# Designing a helical minibinder against a NifU family protein

The site on this SUF system NifU family Fe-S cluster assembly protein from Chloroflexota mixes charged and nonpolar chemistry. One helix presents arginines among aliphatic and aromatic side chains, while cysteine-bearing loops and another arginine-bearing helix lie nearby. A binder has to cover the greasy surface without stranding the polar groups around it. Every structure and outcome here is computed, and none comes from a binding experiment.

Target sequence: MDALYREAILDHYRHPRHKGTLDAADIHYHDSNPFCGDEIAIDLKVEDGKVVDAAFDGRGCAISQATASMLMEEVIGRTLDELKTWDKEYVLEMLGIEIGPVRLKCALLPLKVLKAGVWGLDEWPE

Starting binder, 75 residues: NAAEAVSRFTVAVFNASTDFYNEVEDVVERIAARVPDEEVERALYRILGQVQQALNDMLDRVIELEERMKRLEQQ

Modelled complex:
């Protein structure tokens, strides 16, 4: 139901999970969306190819910040190989609401940062 | 109580702004698909970006009010 997804997005915006930085992060990457000015940085700690801790920081609209917050919860406990399979559909299903073309980059910026930091993939997720 | 009322107001503002943004974006897309001029198209999308920013700023102010009300109730 769309209302439940909207409430989850708002909750993650009000109460972001893992917002901040990690001391001695293994991966740190930052990027911005030049069209809306959103900025996201992600820190990861990795042990044996698995994410054991994560944090994000930055600023932006409710969509980009909530997506980053949700991804931080999803990424902990995952292998780096699993993260490579995460794509546009993964993010859109996680948000669960209709995202139009202007907000799509807001929604995708956190995943773009995550994948660029881990594998140097410098393209918007498909 | 007052804090709960503000929390419900925040939810209502977010839901209404989401609906409003989606309607405006739909109209902008339909106009942009019919306009042969790149400058007009860019202006339409710039306006849409300004709408998004204004709605997000409004949401931030309501969230600030909600946090202030929670602090007052803890005194």
């Amino acid at each position: 139901m769309d209302a439940l997804y909207r409430e989850a997005i708002l909750d993650h915006y009000r109460h972001p999970r893992h917002k901040g930085t990690l001391d001695a992060a293994d991966i740190h990457y930052h990027d911005s969306n030049p069209f809306c000015g959103d900025e996201i940085a992600i820190d990861l700690k990795v042990e044996d190819g698995k994410v054991v801790d994560a944090a994000f920081d930055g600023r932006g609209c409710a969509i980009s910040q909530a997506t980053a917050s949700m991804l931080m919860e999803e990424v902990i406990g995952r292998t780096l190989d699993e993260l490579k399979t995460w794509d546009k559909e993964y993010v859109l299903e996680m948000l669960g609401i209709e995202i139009g073309p202007v907000r799509l980059k807001c929604a995708l910026l956190p995943l773009k940062v995550l994948k660029a930091g881990v594998w140097g993939l410098d393209e918007w997720p498909e | 109580n007052a804090a709960e009322a503000v929390s419900r107001f925040t939810v209502a503002v977010f839901n209404a702004s989401t609906d409003f943004y989606n309607e405006v974006e739909d109209v902008v897309e339909r106009i942009a698909a019919r306009v042969p001029d790149e400058e007009v198209e860019r202006a339409l999308y710039r306006i849409l970006g300004q709408v998004q920013q204004a709605l997000n700023d409004m949401l931030d102010r309501v969230i600030e009010l909600e946090e202030r009300m929670k602090r007052l109730e803890q005194q």

The binder meets the target with two helices. Each round makes substitutions in the parent sequence, the best design up to that point, and is compared with it.

## Round 1: T10D and E29D

T10D and E29D, both in helix 1, are predicted to weaken binding sharply. In the parent, T10 rests on target L10 and R14, and E29 on target P101. The variant cannot be placed reliably, so its contacts are unknown. A carboxylate beside the target's leucine may be costly.

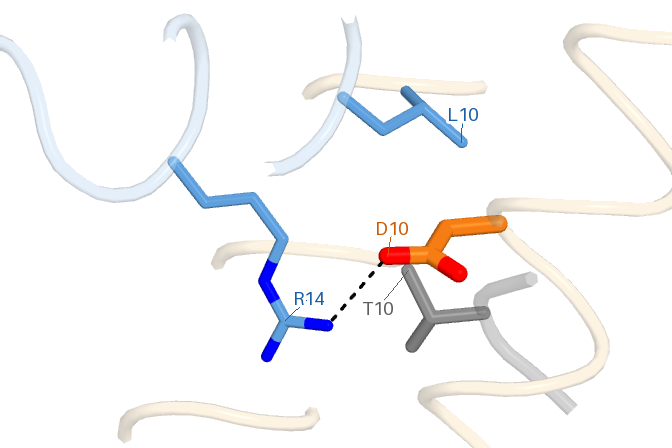
T10D near target L10 and R14, with the old side chain gray, the new one orange and target residues blue. Here and below, any dashes link polar atoms that lie close in one sampled model; some don't hold up in repeat predictions, and the text doesn't count them.

## Round 2: Q52H and D57S

With Q52H and D57S in helix 2, the modelled interaction gets stronger. Q52 hydrogen-bonds to target R103 and lies against it; H52 packs against both R103 and target C61. Position 57 has no lasting contact either way. The flat imidazole may fill this space better, though its effect is not isolated. Both substitutions enter the parent sequence.

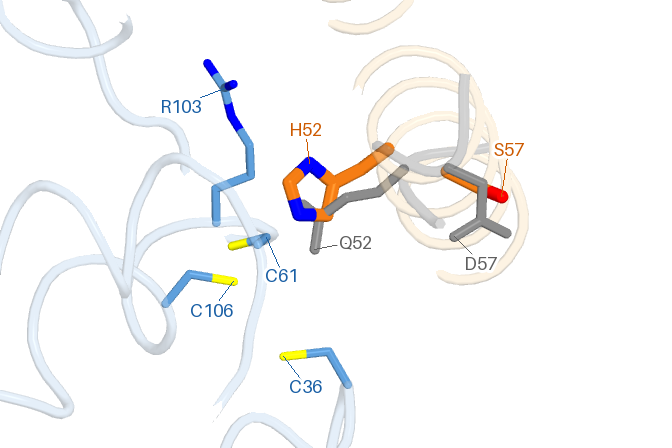
Q52H and D57S, with target C36, C61, R103 and C106.

## Round 3: D19W and N56M

D19W and N56M come out far behind in the prediction. D19, in helix 1, forms a salt bridge with target R6. N56, in helix 2, hydrogen-bonds to target Y13 and the A62 backbone while touching C61. No dependable pose emerges, but neither replacement could reproduce that polar chemistry.

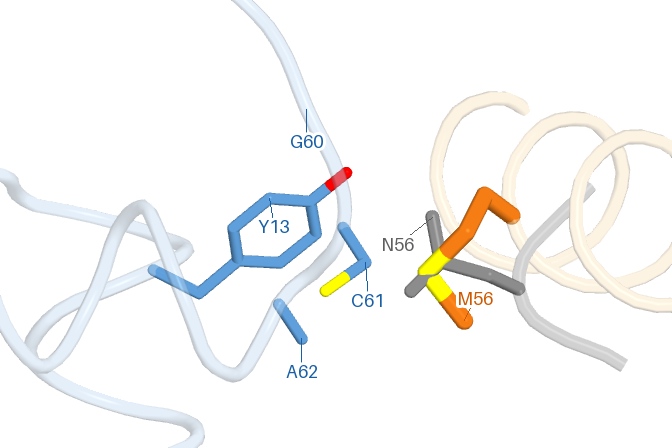
N56M beside target Y13, C61 and A62.

## Round 4: E25G and N56L

E25G with N56L is predicted to destabilize the complex severely. E25 only grazes target G100 and P101 in this parent, and the variant's placement is uncertain. Leucine cannot supply the hydrogen bonds of N56, and glycine may also loosen helix 1.

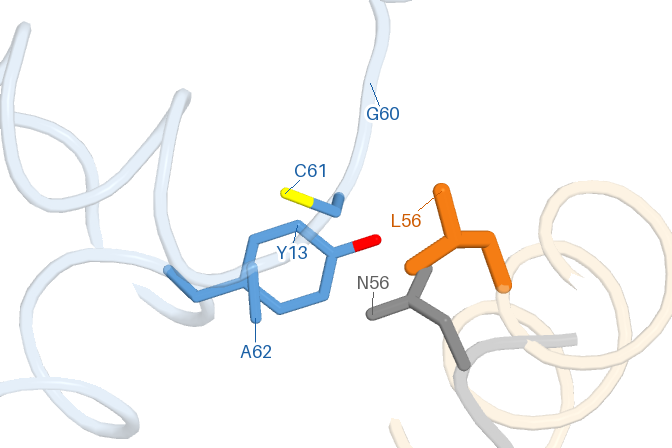
N56L beside target Y13, C61 and A62.

## Round 5: S7M and E66I

The pair S7M and E66I is predicted to be very harmful. In the parent, S7 hydrogen-bonds to target R14 from helix 1, and E66 forms a salt bridge with it from helix 2. M7 merely leans on the arginine and I66 makes no lasting contact, probably leaving its charge poorly compensated.

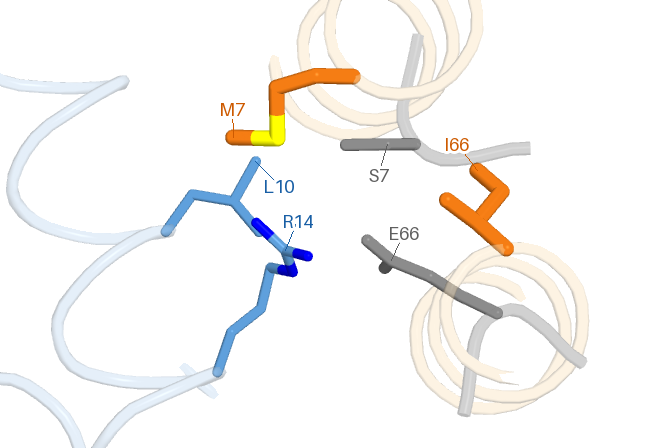
S7M and E66I, with target L10 and R14.

## Round 6: S7Y and N56M

Under S7Y and N56M, the modelled interaction gets much weaker. Y7 trades a hydrogen bond to target R14 for packing. M56 fits against target C61 and A62, but the bonds to Y13 and the A62 backbone disappear. Together with rounds 3 and 4, this suggests that nonpolar bulk cannot replace the amide.

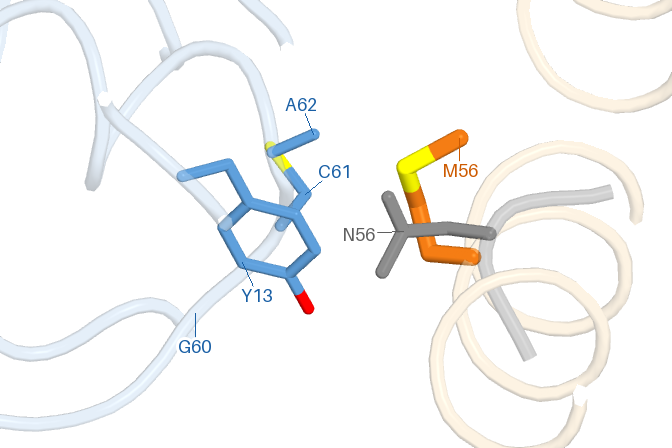
N56M with target Y13, G60, C61 and A62.

## Round 7: D19E and L59N

D19E and L59N are predicted to weaken binding greatly, and the model settles on no clear pose. Glutamate keeps the charge with which D19 pairs with target R6, but reaches farther. Asparagine puts a polar group where L59, in helix 2, covers target L10 and Y13. Either change could be responsible.

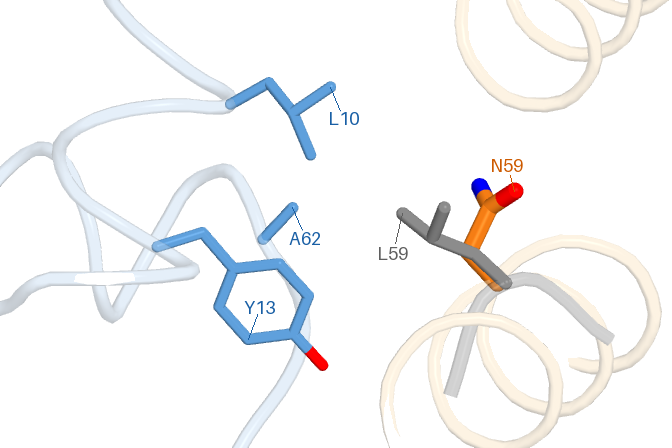
L59N near target L10, Y13 and A62.

## Round 8: T10V and T18L

T10V and T18L, both in helix 1, are predicted to strengthen binding. T10 touches only target R14 in this parent, whereas V10 also meets L10. L18 keeps the threonine's contact with target R6 and extends to I97. Elsewhere, binder E25 regains its hydrogen bond to the target V102 backbone, while S7 loses its bond to R14. Better nonpolar coverage plausibly explains the gain, and both substitutions are carried forward.

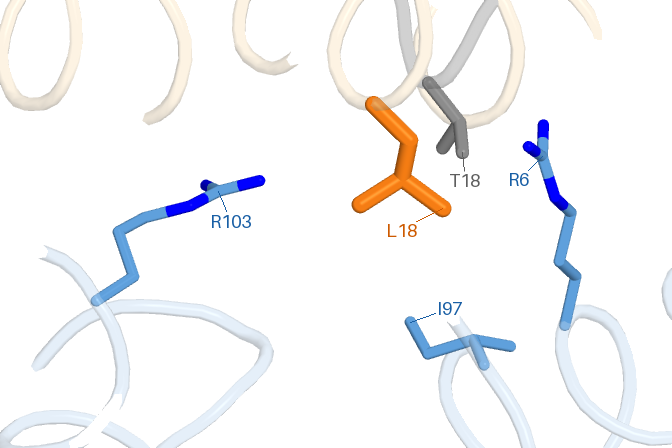
T18L among target R6, I97 and R103.

## Round 9: L59K and D60P

L59K and D60P are predicted to be highly harmful, leaving no trustworthy pose. In the parent, L59 lies against target Y13 and D60 hydrogen-bonds to it. Lysine brings charge to a nonpolar contact, while proline removes the carboxylate and may kink helix 2.

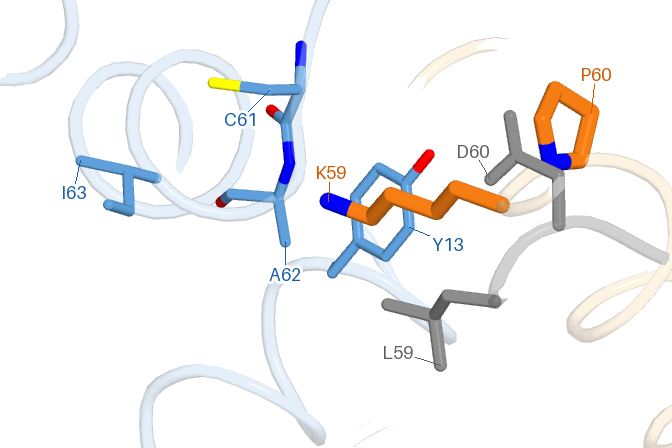
L59K and D60P overlaid on the parent's pose, with target Y13, C61, A62 and I63.

## Round 10: F9L and E41A

F9L and E41A come out behind in the prediction. Neither position touches the target consistently, before or after. Elsewhere, binder H52 loses the hydrogen bond it makes to target R103 in this parent, and E29 gains contact with target P101. Direct contacts do not explain the result.

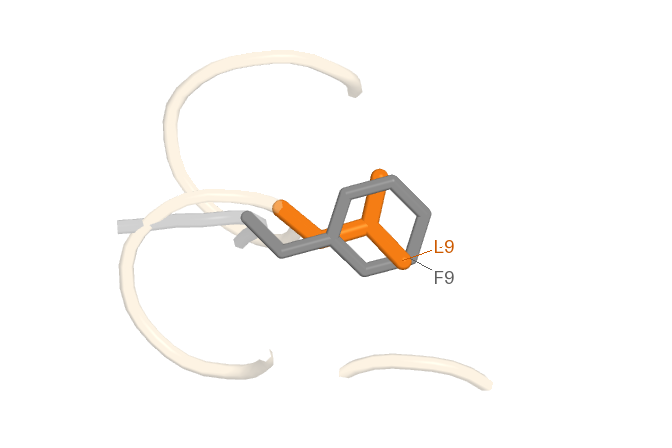
F9L, with no target residue close enough to draw.

## Round 11: L18A and Y21W

L18A with Y21W is predicted to destabilize the complex. A18 still touches target R6 but no longer reaches I97. W21 adds target V102 to the R103 contact made by Y21, and R103 exchanges its hydrogen bond with binder H52 for bonds with E25. The larger ring apparently does not offset what is lost.

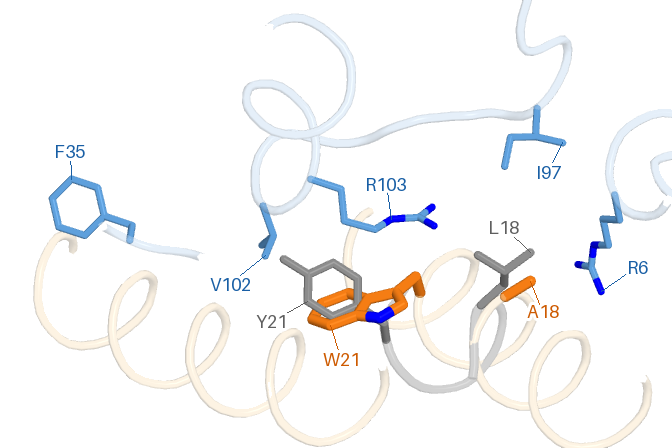
Y21W and L18A, with target R6, I97, V102 and R103.

## Round 12: Q53R and N56Q

Q53R and N56Q are predicted to be harmless, with no clear gain, so the parent stays. Q53 packs against target C36 and hydrogen-bonds to its backbone, whereas R53 only brushes F35 and C36. Q56 preserves the asparagine's contacts with target Y13, C61 and A62, suggesting that the amide matters more than its exact reach.

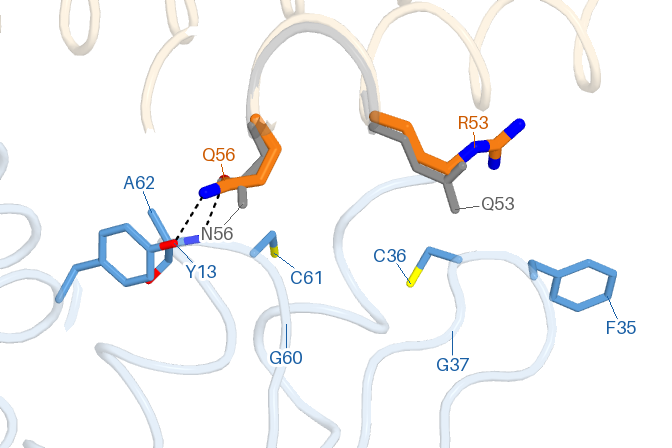
N56Q and Q53R, with target Y13, F35, C36, C61 and A62.

## Round 13: E25R and D60M

The modelled interaction gets far weaker with E25R and D60M. E25 lies on target G100 and V102 and accepts a backbone hydrogen bond from the latter; R25 turns instead to a salt bridge with target E98. M60 loses the hydrogen bond to target Y13. The new ion pair seems a poor exchange for those bonds.

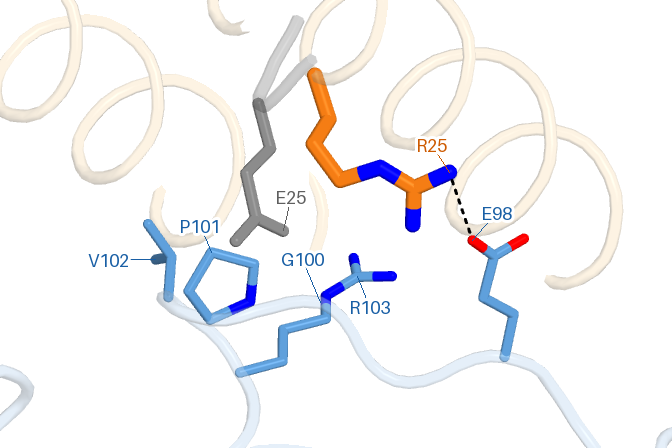
E25R near target E98, G100 and V102.

## Round 14: Q53G and D60Y

Q53G and D60Y fall well behind in the prediction, a large loss. G53 gives up the contact with target C36, and Y60 scarcely reaches target Y13. Since round 12 tolerates losing the C36 hydrogen bond, the missing aspartate or glycine's low helix propensity is the likelier cause.

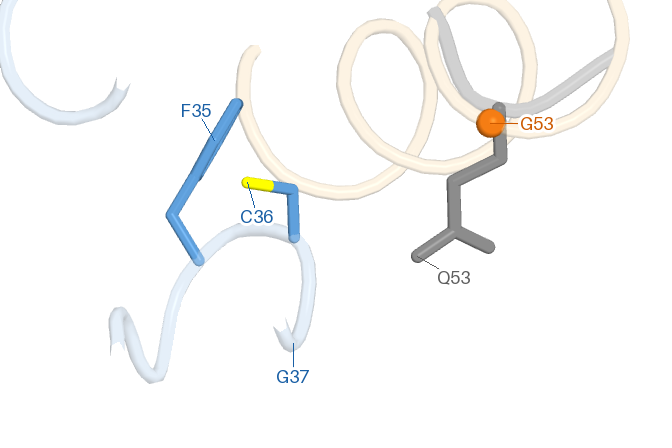
Q53G beside target F35, C36 and G37.

## Round 15: F14Y and E29R

F14Y and E29R leave predicted binding about the same, and neither is kept. Y14 retains the phenylalanine's packing on target R6, I9 and L10 and adds a hydrogen bond to the R6 backbone. R29 rests on target P101 and V102, which E29 only skims. Lost packing at binder V10 and I63 may cancel these gains.

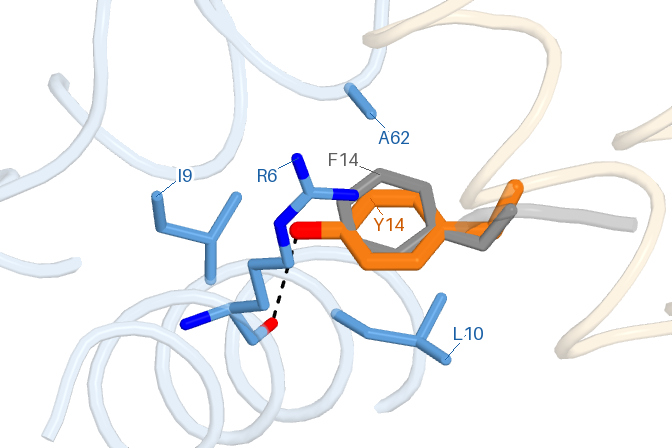
F14Y against target R6, I9 and L10.

## Round 16: Y21E and E25M

Y21E and E25M are predicted to weaken binding substantially. E21 stays against target R103 and adds a salt bridge, but binder H52 loses its hydrogen bond to that arginine. M25 touches target G100 and P101 without bonding to the V102 backbone. Charge pairing apparently cannot make up for the missing ring and hydrogen bonds.

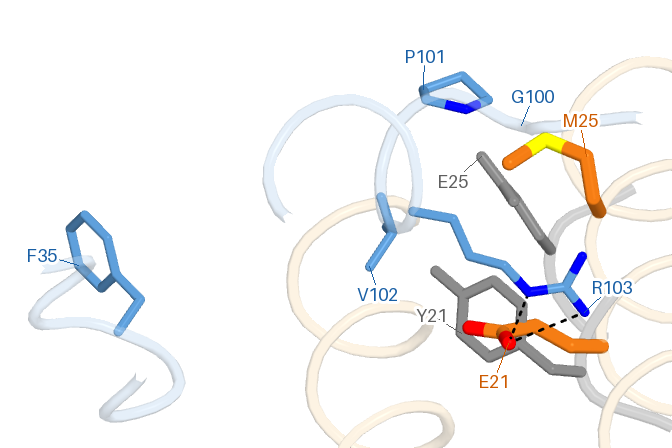
E25M and Y21E, with target G100, P101, V102 and R103.

## Round 17: D60L and I63P

D60L with I63P is predicted to destabilize the complex heavily. L60 cannot hydrogen-bond to target Y13, and P63 hardly touches that ring, whereas I63 covers both Y13 and R14. The tyrosine loses polar and nonpolar partners together, and proline probably distorts helix 2.

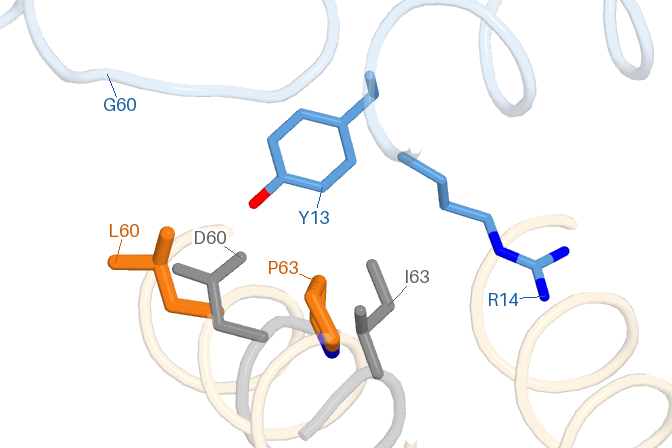
I63P and D60L, with target Y13, R14 and G60.

## Round 18: L48Y and Q53H

L48Y and Q53H, both in helix 2, come out far behind in the prediction. Y48 packs on target V102 as L48 does, while H53 loses the glutamine's hold on target C36. Given round 12, that loss hardly explains the drop; the bulkier tyrosine may fit poorly.

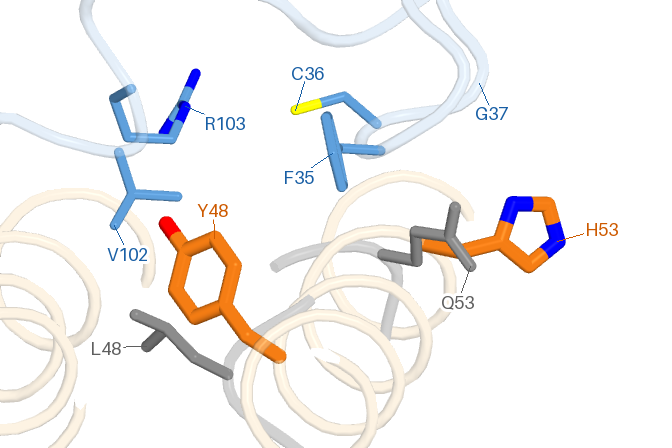
L48Y and Q53H, with target F35, C36, V102 and R103.

## What the predictions favor

The best design is that of round 8, carrying T10V, T18L, Q52H and D57S. It is predicted to bind far more strongly than the start, with a confidently modelled interface.

Final sequence: NAAEAVSRFVVAVFNASLDFYNEVEDVVERIAARVPDEEVERALYRILGQVHQALNSMLDRVIELEERMKRLEQQ

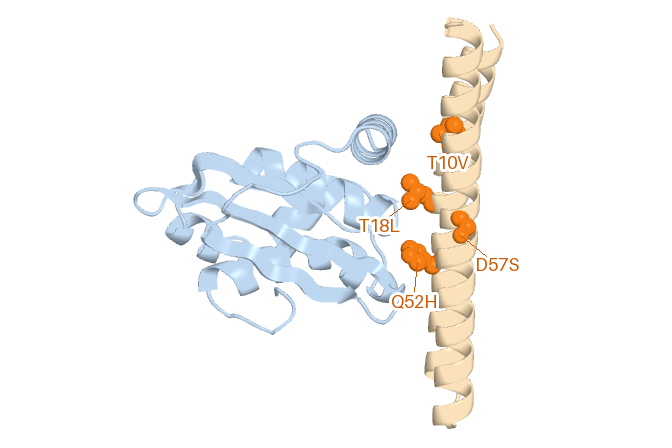
The final complex, with the target pale blue, the binder pale orange and side chains that differ from the start as orange spheres.

Substitutions were made in pairs, so preferences at single positions are inferences. The predictions favor nonpolar side chains at binder positions 10, 11 and 18 and an aromatic at 14, covering target R6, I9, L10 and I97. Binder L59 and I63 cover target Y13, Y45 and L48 meet V102, and Y21 and H52 pack against R103.

Around that packing, the predictions favor specific polar partners: an amide at binder position 56 for target Y13 and the A62 backbone, D60 for Y13, E25 for the V102 backbone, and D19 and E66 for R6 and R14. They argue against nonpolar replacements at these positions, charged or strongly polar groups at 10 and 59, and glycine or proline within the helices.